# Reading a nanobody's interface with 5-proFAR isomerase

The starting design is a nanobody of 124 residues, modelled against bacterial 5-proFAR isomerase. All structures here are computed, and every effect on binding is an estimate that has not been tested by experiment.

Target sequence: MEFRPCIDIHNGKVKQIVGGSLKDAGDQATENFVAEQDAAYFAKLYQKEGIKGGHIILLNPVSSEYYKATREQAEHALRAYPGGLQIGGGVTAENAKEFLDAGASHVIVTSYVFRDGKINYDNLKRLKAAVGREHLVLDLSCRKKEDTYYIVTDRWQKFTDEEVSTVLLDELSSYCDEFLIHAVDVEGKAKGIEKELVKMLGEWGKIPVTYAGGVGSFEDLLELKKLGNNRLNVTIGSALDLFGGPMAYDKVLQYMKKE

Starting nanobody: QVQLQESGGGLVQAGGSLRLSCAASGRTSSIDNIGWFRQAPGKEREFVATVDLSDGRIVYADFVKGRFTLSRDNAKNMVYLQMNSLKPEDTAVYYCGADRLVRGTSSDGVEDYWGQGTQVTVSS

Here is the predicted structure of the unmutated complex.
Amino acid sequence: MEFRPCIDIHNGKVKQIVGGSLKDAGDQATENFVAEQDAAYFAKLYQKEGIKGGHIILLNPVSSEYYKATREQAEHALRAYPGGLQIGGGVTAENAKEFLDAGASHVIVTSYVFRDGKINYDNLKRLKAAVGREHLVLDLSCRKKEDTYYIVTDRWQKFTDEEVSTVLLDELSSYCDEFLIHAVDVEGKAKGIEKELVKMLGEWGKIPVTYAGGVGSFEDLLELKKLGNNRLNVTIGSALDLFGGPMAYDKVLQYMKKE
Amino acid sequence: QVQLQESGGGLVQAGGSLRLSCAASGRTSSIDNIGWFRQAPGKEREFVATVDLSDGRIVYADFVKGRFTLSRDNAKNMVYLQMNSLKPEDTAVYYCGADRLVRGTSSDGVEDYWGQGTQVTVSS
């Protein structure tokens, strides 16, 4: 199990979304975390420990008045750790190579492929042709419906008819080098992992899978390791002390070294 | 859900002043950016002034040149645009716009909200 840290960038600053998923109630929202340090600081921090496969995410759309500042932060981080980080946010077949040329190991694709309640296989083929599977990460989100996990699209608002199954993962793995899989119902809550999903992903284990959702303690990490057959990588977001959470970064590193 | 309601538009002579107000309601505590945009007839909507609510940083479009000032009243969830030294080319529909960071896919990290707009007409 490897630690896959994140660098989320919004309005030219490193931020972390704090709080629950789609079902948050009322106006008593928790404020998002805003780092004092820039993106390159976190890239160097991860490089110092030899951590590969961390994620830079551009949270501003290309049309935003902040997009230029956000992209500049991301490019500085990529230059600080060449080949060490993956990058996502608005990735298409037309722009993917720019990010690789800037120093990303992989591009992470979400809505170019997963949109409108379906998988866009034409766009997936265009991406594979543009950069090759060895540089592509598929970022998918899933939600449980009647004991079955389905891919969801459009900011988690639309179910697809696509079950997250070994058959689907086998098919999609011919297009990518890694999956990033979000467990939507628990993401951002730090209240435990999606156990049945983790078991299935660990049993499948044919290419790297990074799991995101519900890790808030070292007990959760131990459970992820056991249920995932030690085959899943982990993203820890708002629970990490770098982003204001209770889990110490240094202790996470020590835990991963005992592997 | 976030709802935005503009007020304060109207007809004013060149050189005059107007103050636009935007009342935000609903899930306002999750708003990350809020500000003012405008759309003149036959033109695209353009950025006027916004504030990043995480740090209070305000950004103005170049054409503002110190004539407009964005301010806010956090207790009332109000955002204001004080427009001074108005010119006929400032004639437009002015929109309050907001966004919030949302959990979702890595490529669509914000959700946009728009008011209905308020007409500002500057006569020569």

Numbering runs sequentially along each chain and follows no antibody scheme. The nanobody's third binding loop, CDR3, makes much of the contact. Its Leu101 rests against target His10, Ile17 and Leu59, while its Val102 and Arg103 meet target Arg155 and Trp156. Further along, it hydrogen bonds to target Asp139 and Ser111. CDR1 and CDR2 add polar contacts around target Asn11, Lys13 and Lys15.

Each trial makes substitutions in the binder and is compared with the reference, the best design so far.

## CDR3 beside target Arg155 and Trp156

In trial 1, changing valine 102 to isoleucine and valine 110 to serine produces looser predicted binding than the reference. Binder Val102 lies against target Arg155, and the backbone of binder Val110 hydrogen bonds to the same residue. The variant cannot be placed reliably, so there are no new contacts to explain the loss.

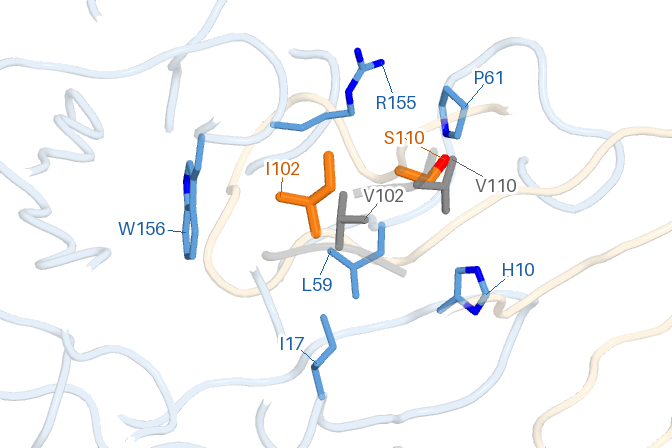
Valine 102 to isoleucine and valine 110 to serine, with old side chains in gray, new ones in orange and target residues, including Pro61, Arg155 and Trp156, in blue. Only one of the repeated predictions is pictured each time, with dashes for its possible hydrogen bonds; the text follows the consensus of the predictions, so the two can differ.

For trial 2, aspartate 99 to glycine with arginine 103 to tyrosine, the prediction is greatly weakened binding. Binder Asp99 only grazes target His10, whereas binder Arg103 leans on target Trp156. No dependable pose emerges. Glycine may loosen the loop, or a rigid ring may fit poorly where a flexible arginine lies.

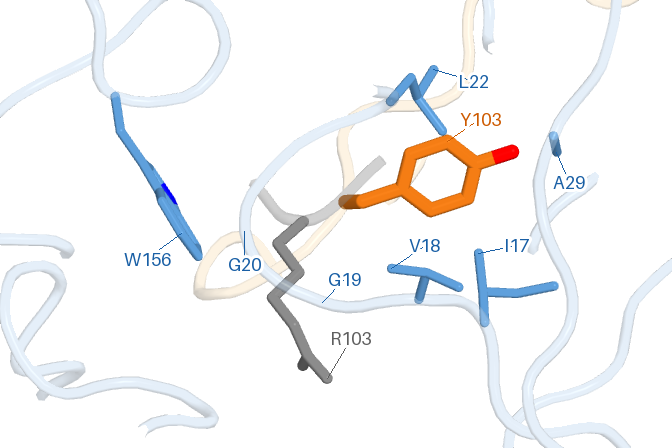
Arginine 103 to tyrosine, with target Ile17, Leu22 and Trp156.

The trial 3 variant, leucine 101 to proline with arginine 103 to leucine, is expected to bind far less strongly. Both the nonpolar contact at target His10, Ile17 and Leu59 and the contact at target Trp156 are disturbed, and the model settles on no clear pose. Proline restricts the backbone and removes its amide hydrogen, which may distort CDR3.

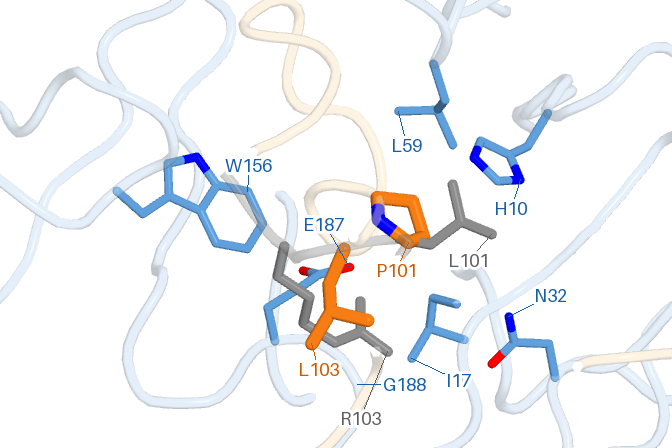
Leucine 101 to proline and arginine 103 to leucine, with target His10, Ile17, Leu59 and Trp156.

## CDR1, CDR2 and the flanks of CDR3

In trial 4, aspartate 32 to serine with aspartate 112 to tyrosine gives tighter predicted binding. Binder Ser32 gives up the aspartate's hydrogen bond to target Asn32 and only brushes that residue and His10. At binder position 112, previously without a steady partner, the tyrosine settles against target Pro61. Binder Arg27 and Asn33 also gain contact with target Asp27 and Tyr66, respectively.

Aromatic rings pair well with proline, a plausible source of the gain, although neither substitution is tested alone. Both enter the reference.

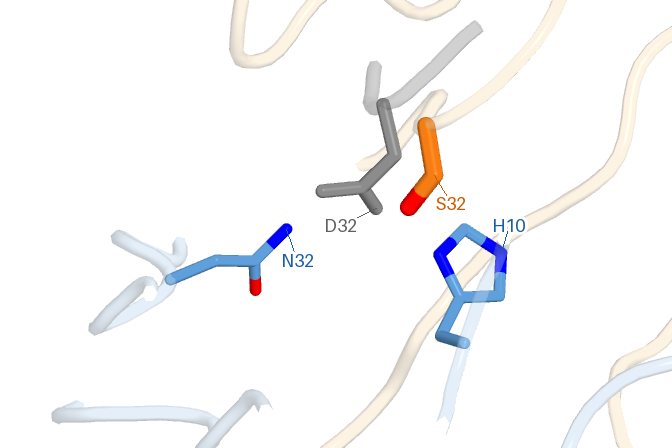
Aspartate 32 to serine, with target His10 and Asn32.

For trial 5, valine 59 to glutamate with aspartate 108 to tyrosine, computed binding is much weaker than for the reference. Binder Val59 sits against target Tyr66, and binder Asp108 makes a backbone hydrogen bond to target Arg155. The variant has no trustworthy pose. Charge at a nonpolar contact and bulk at a polar one are both possible causes.

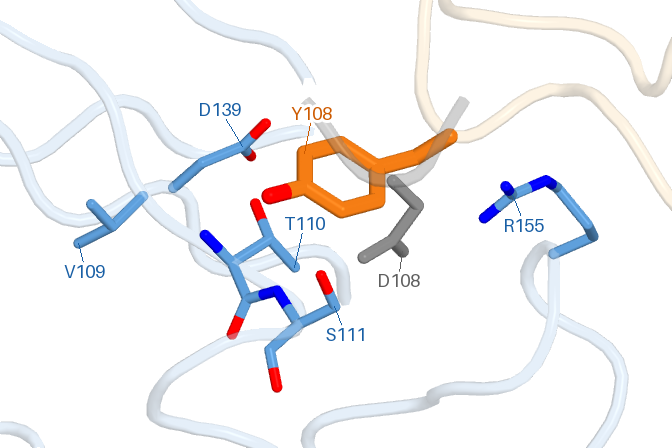
Aspartate 108 to tyrosine, laid onto the earlier design's pose, with target Thr110, Ser111, Asp139 and Arg155.

Trial 6, serine 29 to isoleucine with leucine 101 to tryptophan, is predicted to bind less strongly. Binder residue 29 goes from skimming target Ala29 and Thr30 to a backbone hydrogen bond with target Gly20. Binder Trp101 keeps target His10 and Ile17 but trades Leu59 for Val18 and Gly19. The nanobody shifts, and its Tyr112 leaves target Pro61 to hydrogen bond with Glu65. The large ring may fit only by displacing other useful contacts.

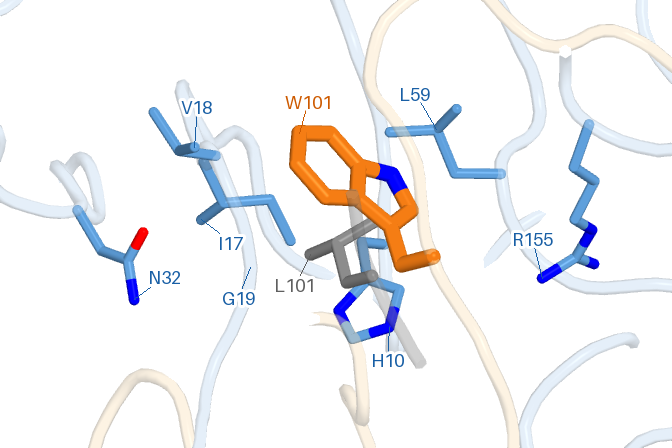
Leucine 101 to tryptophan, with target His10, Ile17, Val18, Gly19 and Leu59.

## Polar contacts at target His10 and Ser111

In trial 7, arginine 57 to leucine with aspartate 99 to glutamate produces tighter modelled binding. Glutamate is one methylene longer than aspartate, and binder Glu99 turns a glancing contact with target His10 into a hydrogen bond. Binder Leu57 loses the arginine's bond to the backbone of target Asn11, but also removes a positive charge near target Lys13, which now forms a salt bridge with binder Asp52. Binder Val110 moves from target Leu59 to Pro61.

Either the longer reach or the charge relief could contribute. Both substitutions are carried forward.

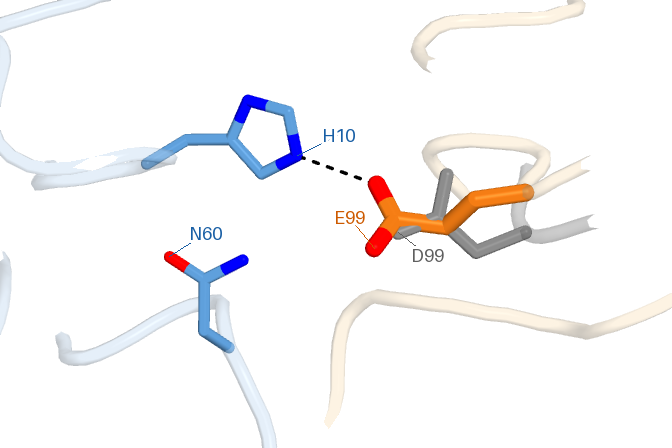
Aspartate 99 to glutamate, with target His10 and Asn60.

For trial 8, leucine 101 to glutamine with aspartate 108 to tyrosine, predicted binding is sharply weakened. In this reference, binder Asp108 hydrogen bonds to target Thr110 and Ser111, while binder Leu101 covers its largely nonpolar patch. No reliable pose is found. Tyr108 also appears in trial 5, which casts suspicion on it, though a polar glutamine beside target Ile17 and Leu59 could be costly too.

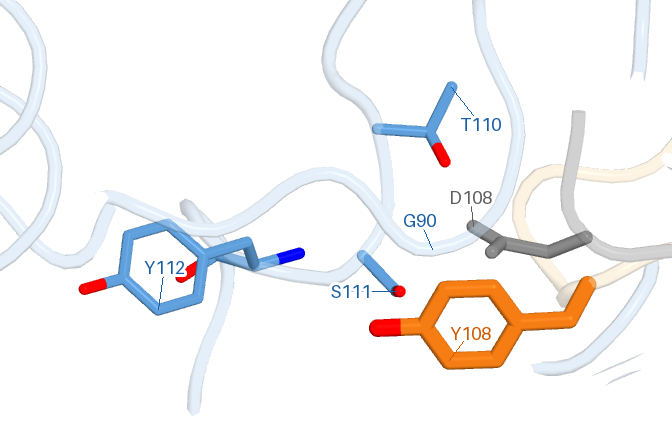
Aspartate 108 to tyrosine, laid onto the earlier design's pose, with target Gly90, Thr110 and Ser111.

## Between target Pro61 and Arg155

The trial 9 variant, valine 110 to isoleucine with glutamate 111 to threonine, is expected to bind less strongly. Binder Ile110 keeps target Pro61 and adds Asn60, but binder Tyr112 loses its hold on that proline. Binder Thr111, short and neutral, has no lasting partner, whereas the glutamate forms a salt bridge with target Arg155. The added nonpolar contact apparently cannot repay these losses.

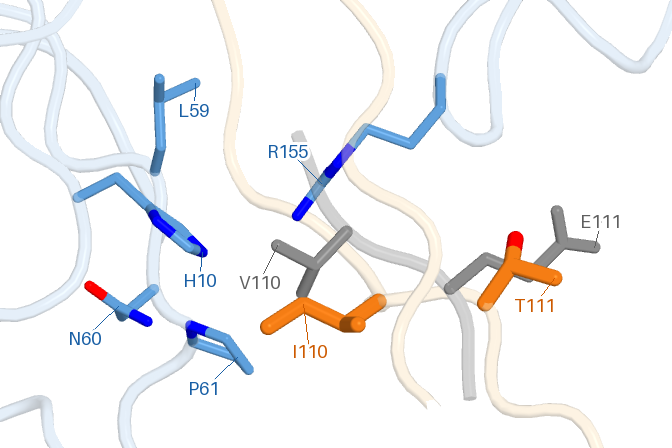
Valine 110 to isoleucine and glutamate 111 to threonine, with target Asn60, Pro61 and Arg155.

In trial 10, threonine 105 to serine with glutamate 111 to lysine gives looser predicted binding. Binder residue 105 exchanges faint contacts with target Thr110, Ser141 and Trp156 for a firmer one with Arg155. Binder Lys111 hardly meets that arginine, and the salt bridge is gone. Binder Arg103 gains target Gly188, but binder Tyr112 again leaves target Pro61. Swapping an attractive charge for a repulsive one is a likely contributor.

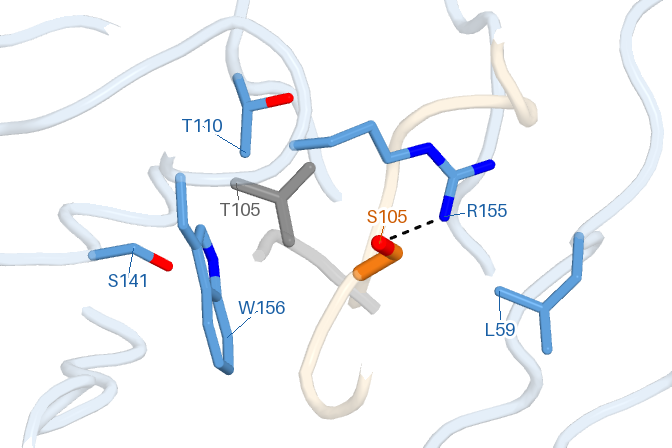
Threonine 105 to serine, with target Thr110, Ser141, Arg155 and Trp156.

## The patch at target His10 and Ile17

For trial 11, serine 32 to arginine with leucine 101 to proline, the prediction is greatly weakened binding. Binder Ser32 only grazes target His10, next to the patch that binder Leu101 occupies. As with Pro101 in trial 3, the variant cannot be positioned with any certainty. This again suggests that proline suits the loop poorly, although the long arginine might also crowd the site.

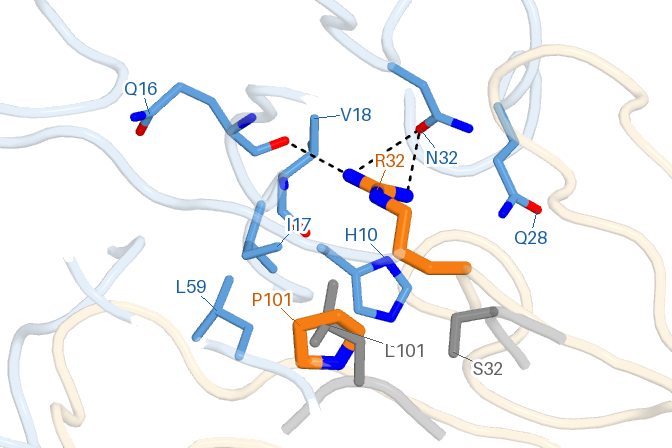
Leucine 101 to proline and serine 32 to arginine, with target His10, Ile17, Asn32 and Leu59.

Trial 12, leucine 57 to arginine with leucine 101 to isoleucine, is predicted to bind more strongly. The restored binder Arg57 regains its bond to the backbone of target Asn11 and lies along target Lys13 despite their like charges. Binder Ile101 keeps target His10 and Ile17 but releases Leu59.

Elsewhere in the binder, Glu99 fits more closely against target His10, the Gly104 backbone bonds to target His182, and Ser107 meets target Thr110. Binder Asp52 loses its salt bridge to target Lys13, and binder Arg103 leaves target Trp156. Isoleucine, branched nearer the backbone, may seat the loop better, but its effect cannot be separated from the arginine's. Both join the reference.

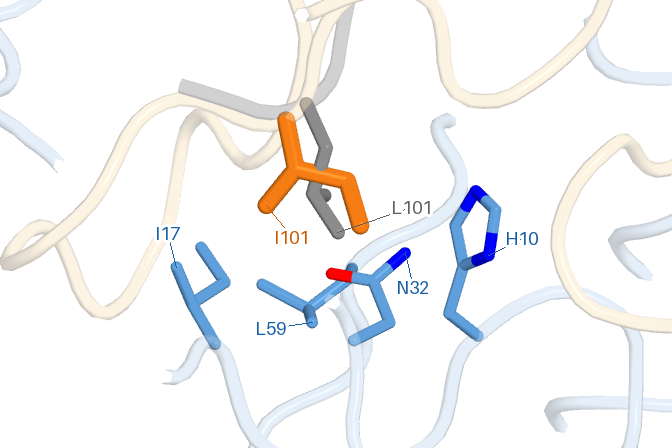
Leucine 101 to isoleucine, with target His10, Ile17, Asn32 and Leu59.

## CDR3 along target Leu22, Thr110 and Arg155

In trial 13, valine 102 to leucine with valine 110 to isoleucine produces looser computed binding. Binder Leu102 keeps target Arg155 but loses the valine's contact with target Leu22. Binder Ile110 moves from target Pro61 to Leu59 and makes a backbone bond to Arg155, while binder Ser107 parts from target Thr110. Both side chains stay nonpolar, so size and shape seem to matter here.

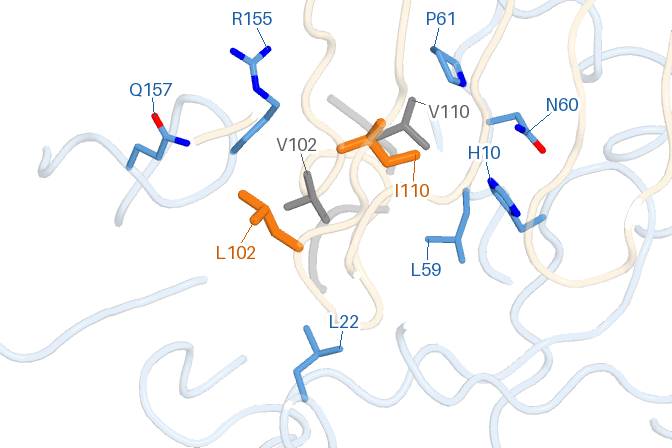
Valine 102 to leucine and valine 110 to isoleucine, with target Leu22, Leu59, Pro61 and Arg155.

For trial 14, serine 32 to leucine with aspartate 108 to glutamate, predicted binding is much weakened. Locally, both look attractive: binder Leu32 presses against target His10 and Ile17, and binder Glu108 extends the hydrogen bonding from target Ser111 to Thr110. Yet the pose shifts, and binder Asn33, Gly104 and Thr105 lose target Tyr66, His182 and Trp156, respectively. The longer side chains may gain their contacts by pushing the rest out of place.

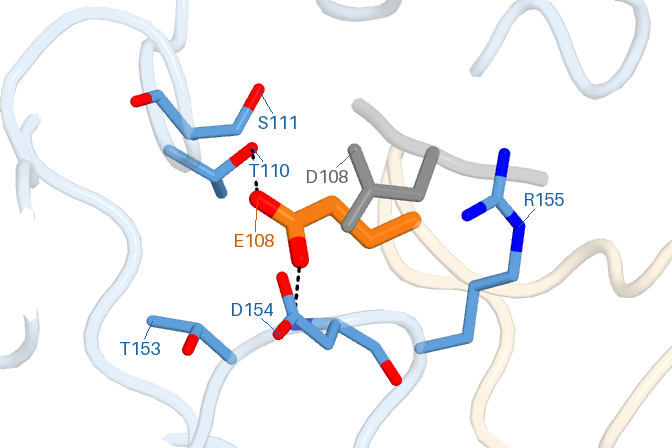
Aspartate 108 to glutamate, with target Thr110, Ser111 and Arg155.

The trial 15 variant, valine 102 to leucine with glutamate 111 to valine, is expected to bind far less strongly. Binder Leu102 again misses target Leu22. Binder Val111 still touches target Arg155, but lacks the glutamate's negative charge and its hydrogen bond to target Gln157. The nanobody moves, losing close contacts with target His10, His182 and Trp156. Nonpolar contact alone seems a poor replacement for the acid.

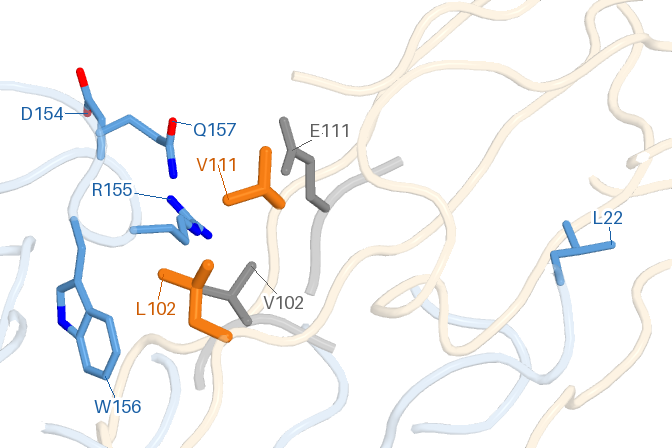
Valine 102 to leucine and glutamate 111 to valine, with target Leu22, Arg155 and Gln157.

## CDR2 at target Lys13

In trial 16, aspartate 55 to glutamate with arginine 57 to glutamine gives looser predicted binding. Binder Glu55 reaches target Val34 and forms a salt bridge with target Lys13, which the aspartate only skims. Binder Gln57 loses target Asn11 and Lys13 and merely brushes Tyr66. The pose shifts, and CDR3 loses the same contacts at target His10, His182 and Trp156. Better local charge pairing apparently does not offset the rearrangement.

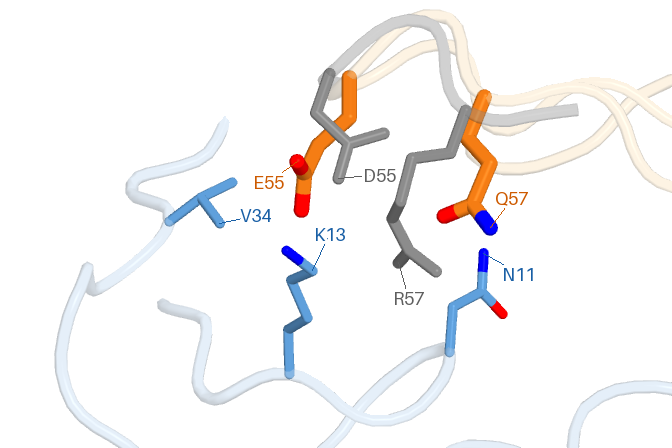
Aspartate 55 to glutamate and arginine 57 to glutamine, with target Asn11, Lys13 and Val34.

## The whole interface

The best design overall comes from trial 12. It has a confidently modelled interface and is predicted to bind far more strongly than the start. It carries aspartate 32 to serine, aspartate 99 to glutamate, leucine 101 to isoleucine and aspartate 112 to tyrosine, with arginine back at position 57.

Final nanobody: QVQLQESGGGLVQAGGSLRLSCAASGRTSSISNIGWFRQAPGKEREFVATVDLSDGRIVYADFVKGRFTLSRDNAKNMVYLQMNSLKPEDTAVYYCGAERIVRGTSSDGVEYYWGQGTQVTVSS

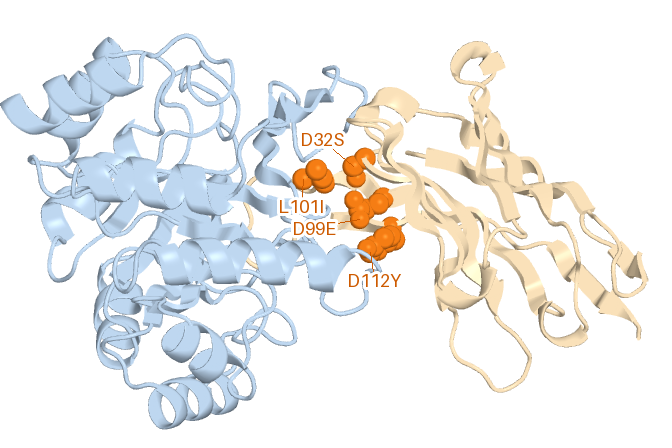
The final complex, with the target in pale blue, the binder in pale orange and side chains that differ from the start as orange spheres.

Because substitutions come in pairs, preferences at single positions are inferences. In the binder's CDR3, the predictions favor a medium-sized aliphatic residue at 101 against target His10 and Ile17, valines at 102 and 110, and an aromatic ring at 112 against target Pro61. They favor acids of suitable length: Glu99 for target His10, Asp108 for target Ser111, and Glu111 beside target Arg155 and Gln157. Binder Arg103 through Ser107 complete the loop's contacts with target Ile17, Gly188, His182, Trp156, Asp139 and Thr110.

Outside CDR3, the favored binder has a small residue at 32 and keeps Asn33, Asp52 and Ser54 for target Asn11 and Lys15. Its Phe47, Thr50 and Val59 meet target Glu65 and Tyr66. Arginine and leucine at binder position 57 each appear in an improved design, so that preference is less settled.

The predictions argue against proline, glutamine or tryptophan at binder position 101, replacing Arg103, enlarging 32, 102, 108 or 110, and removing the acid at 111. Above all, they favor side chains that add contact while leaving the rest of CDR3 seated.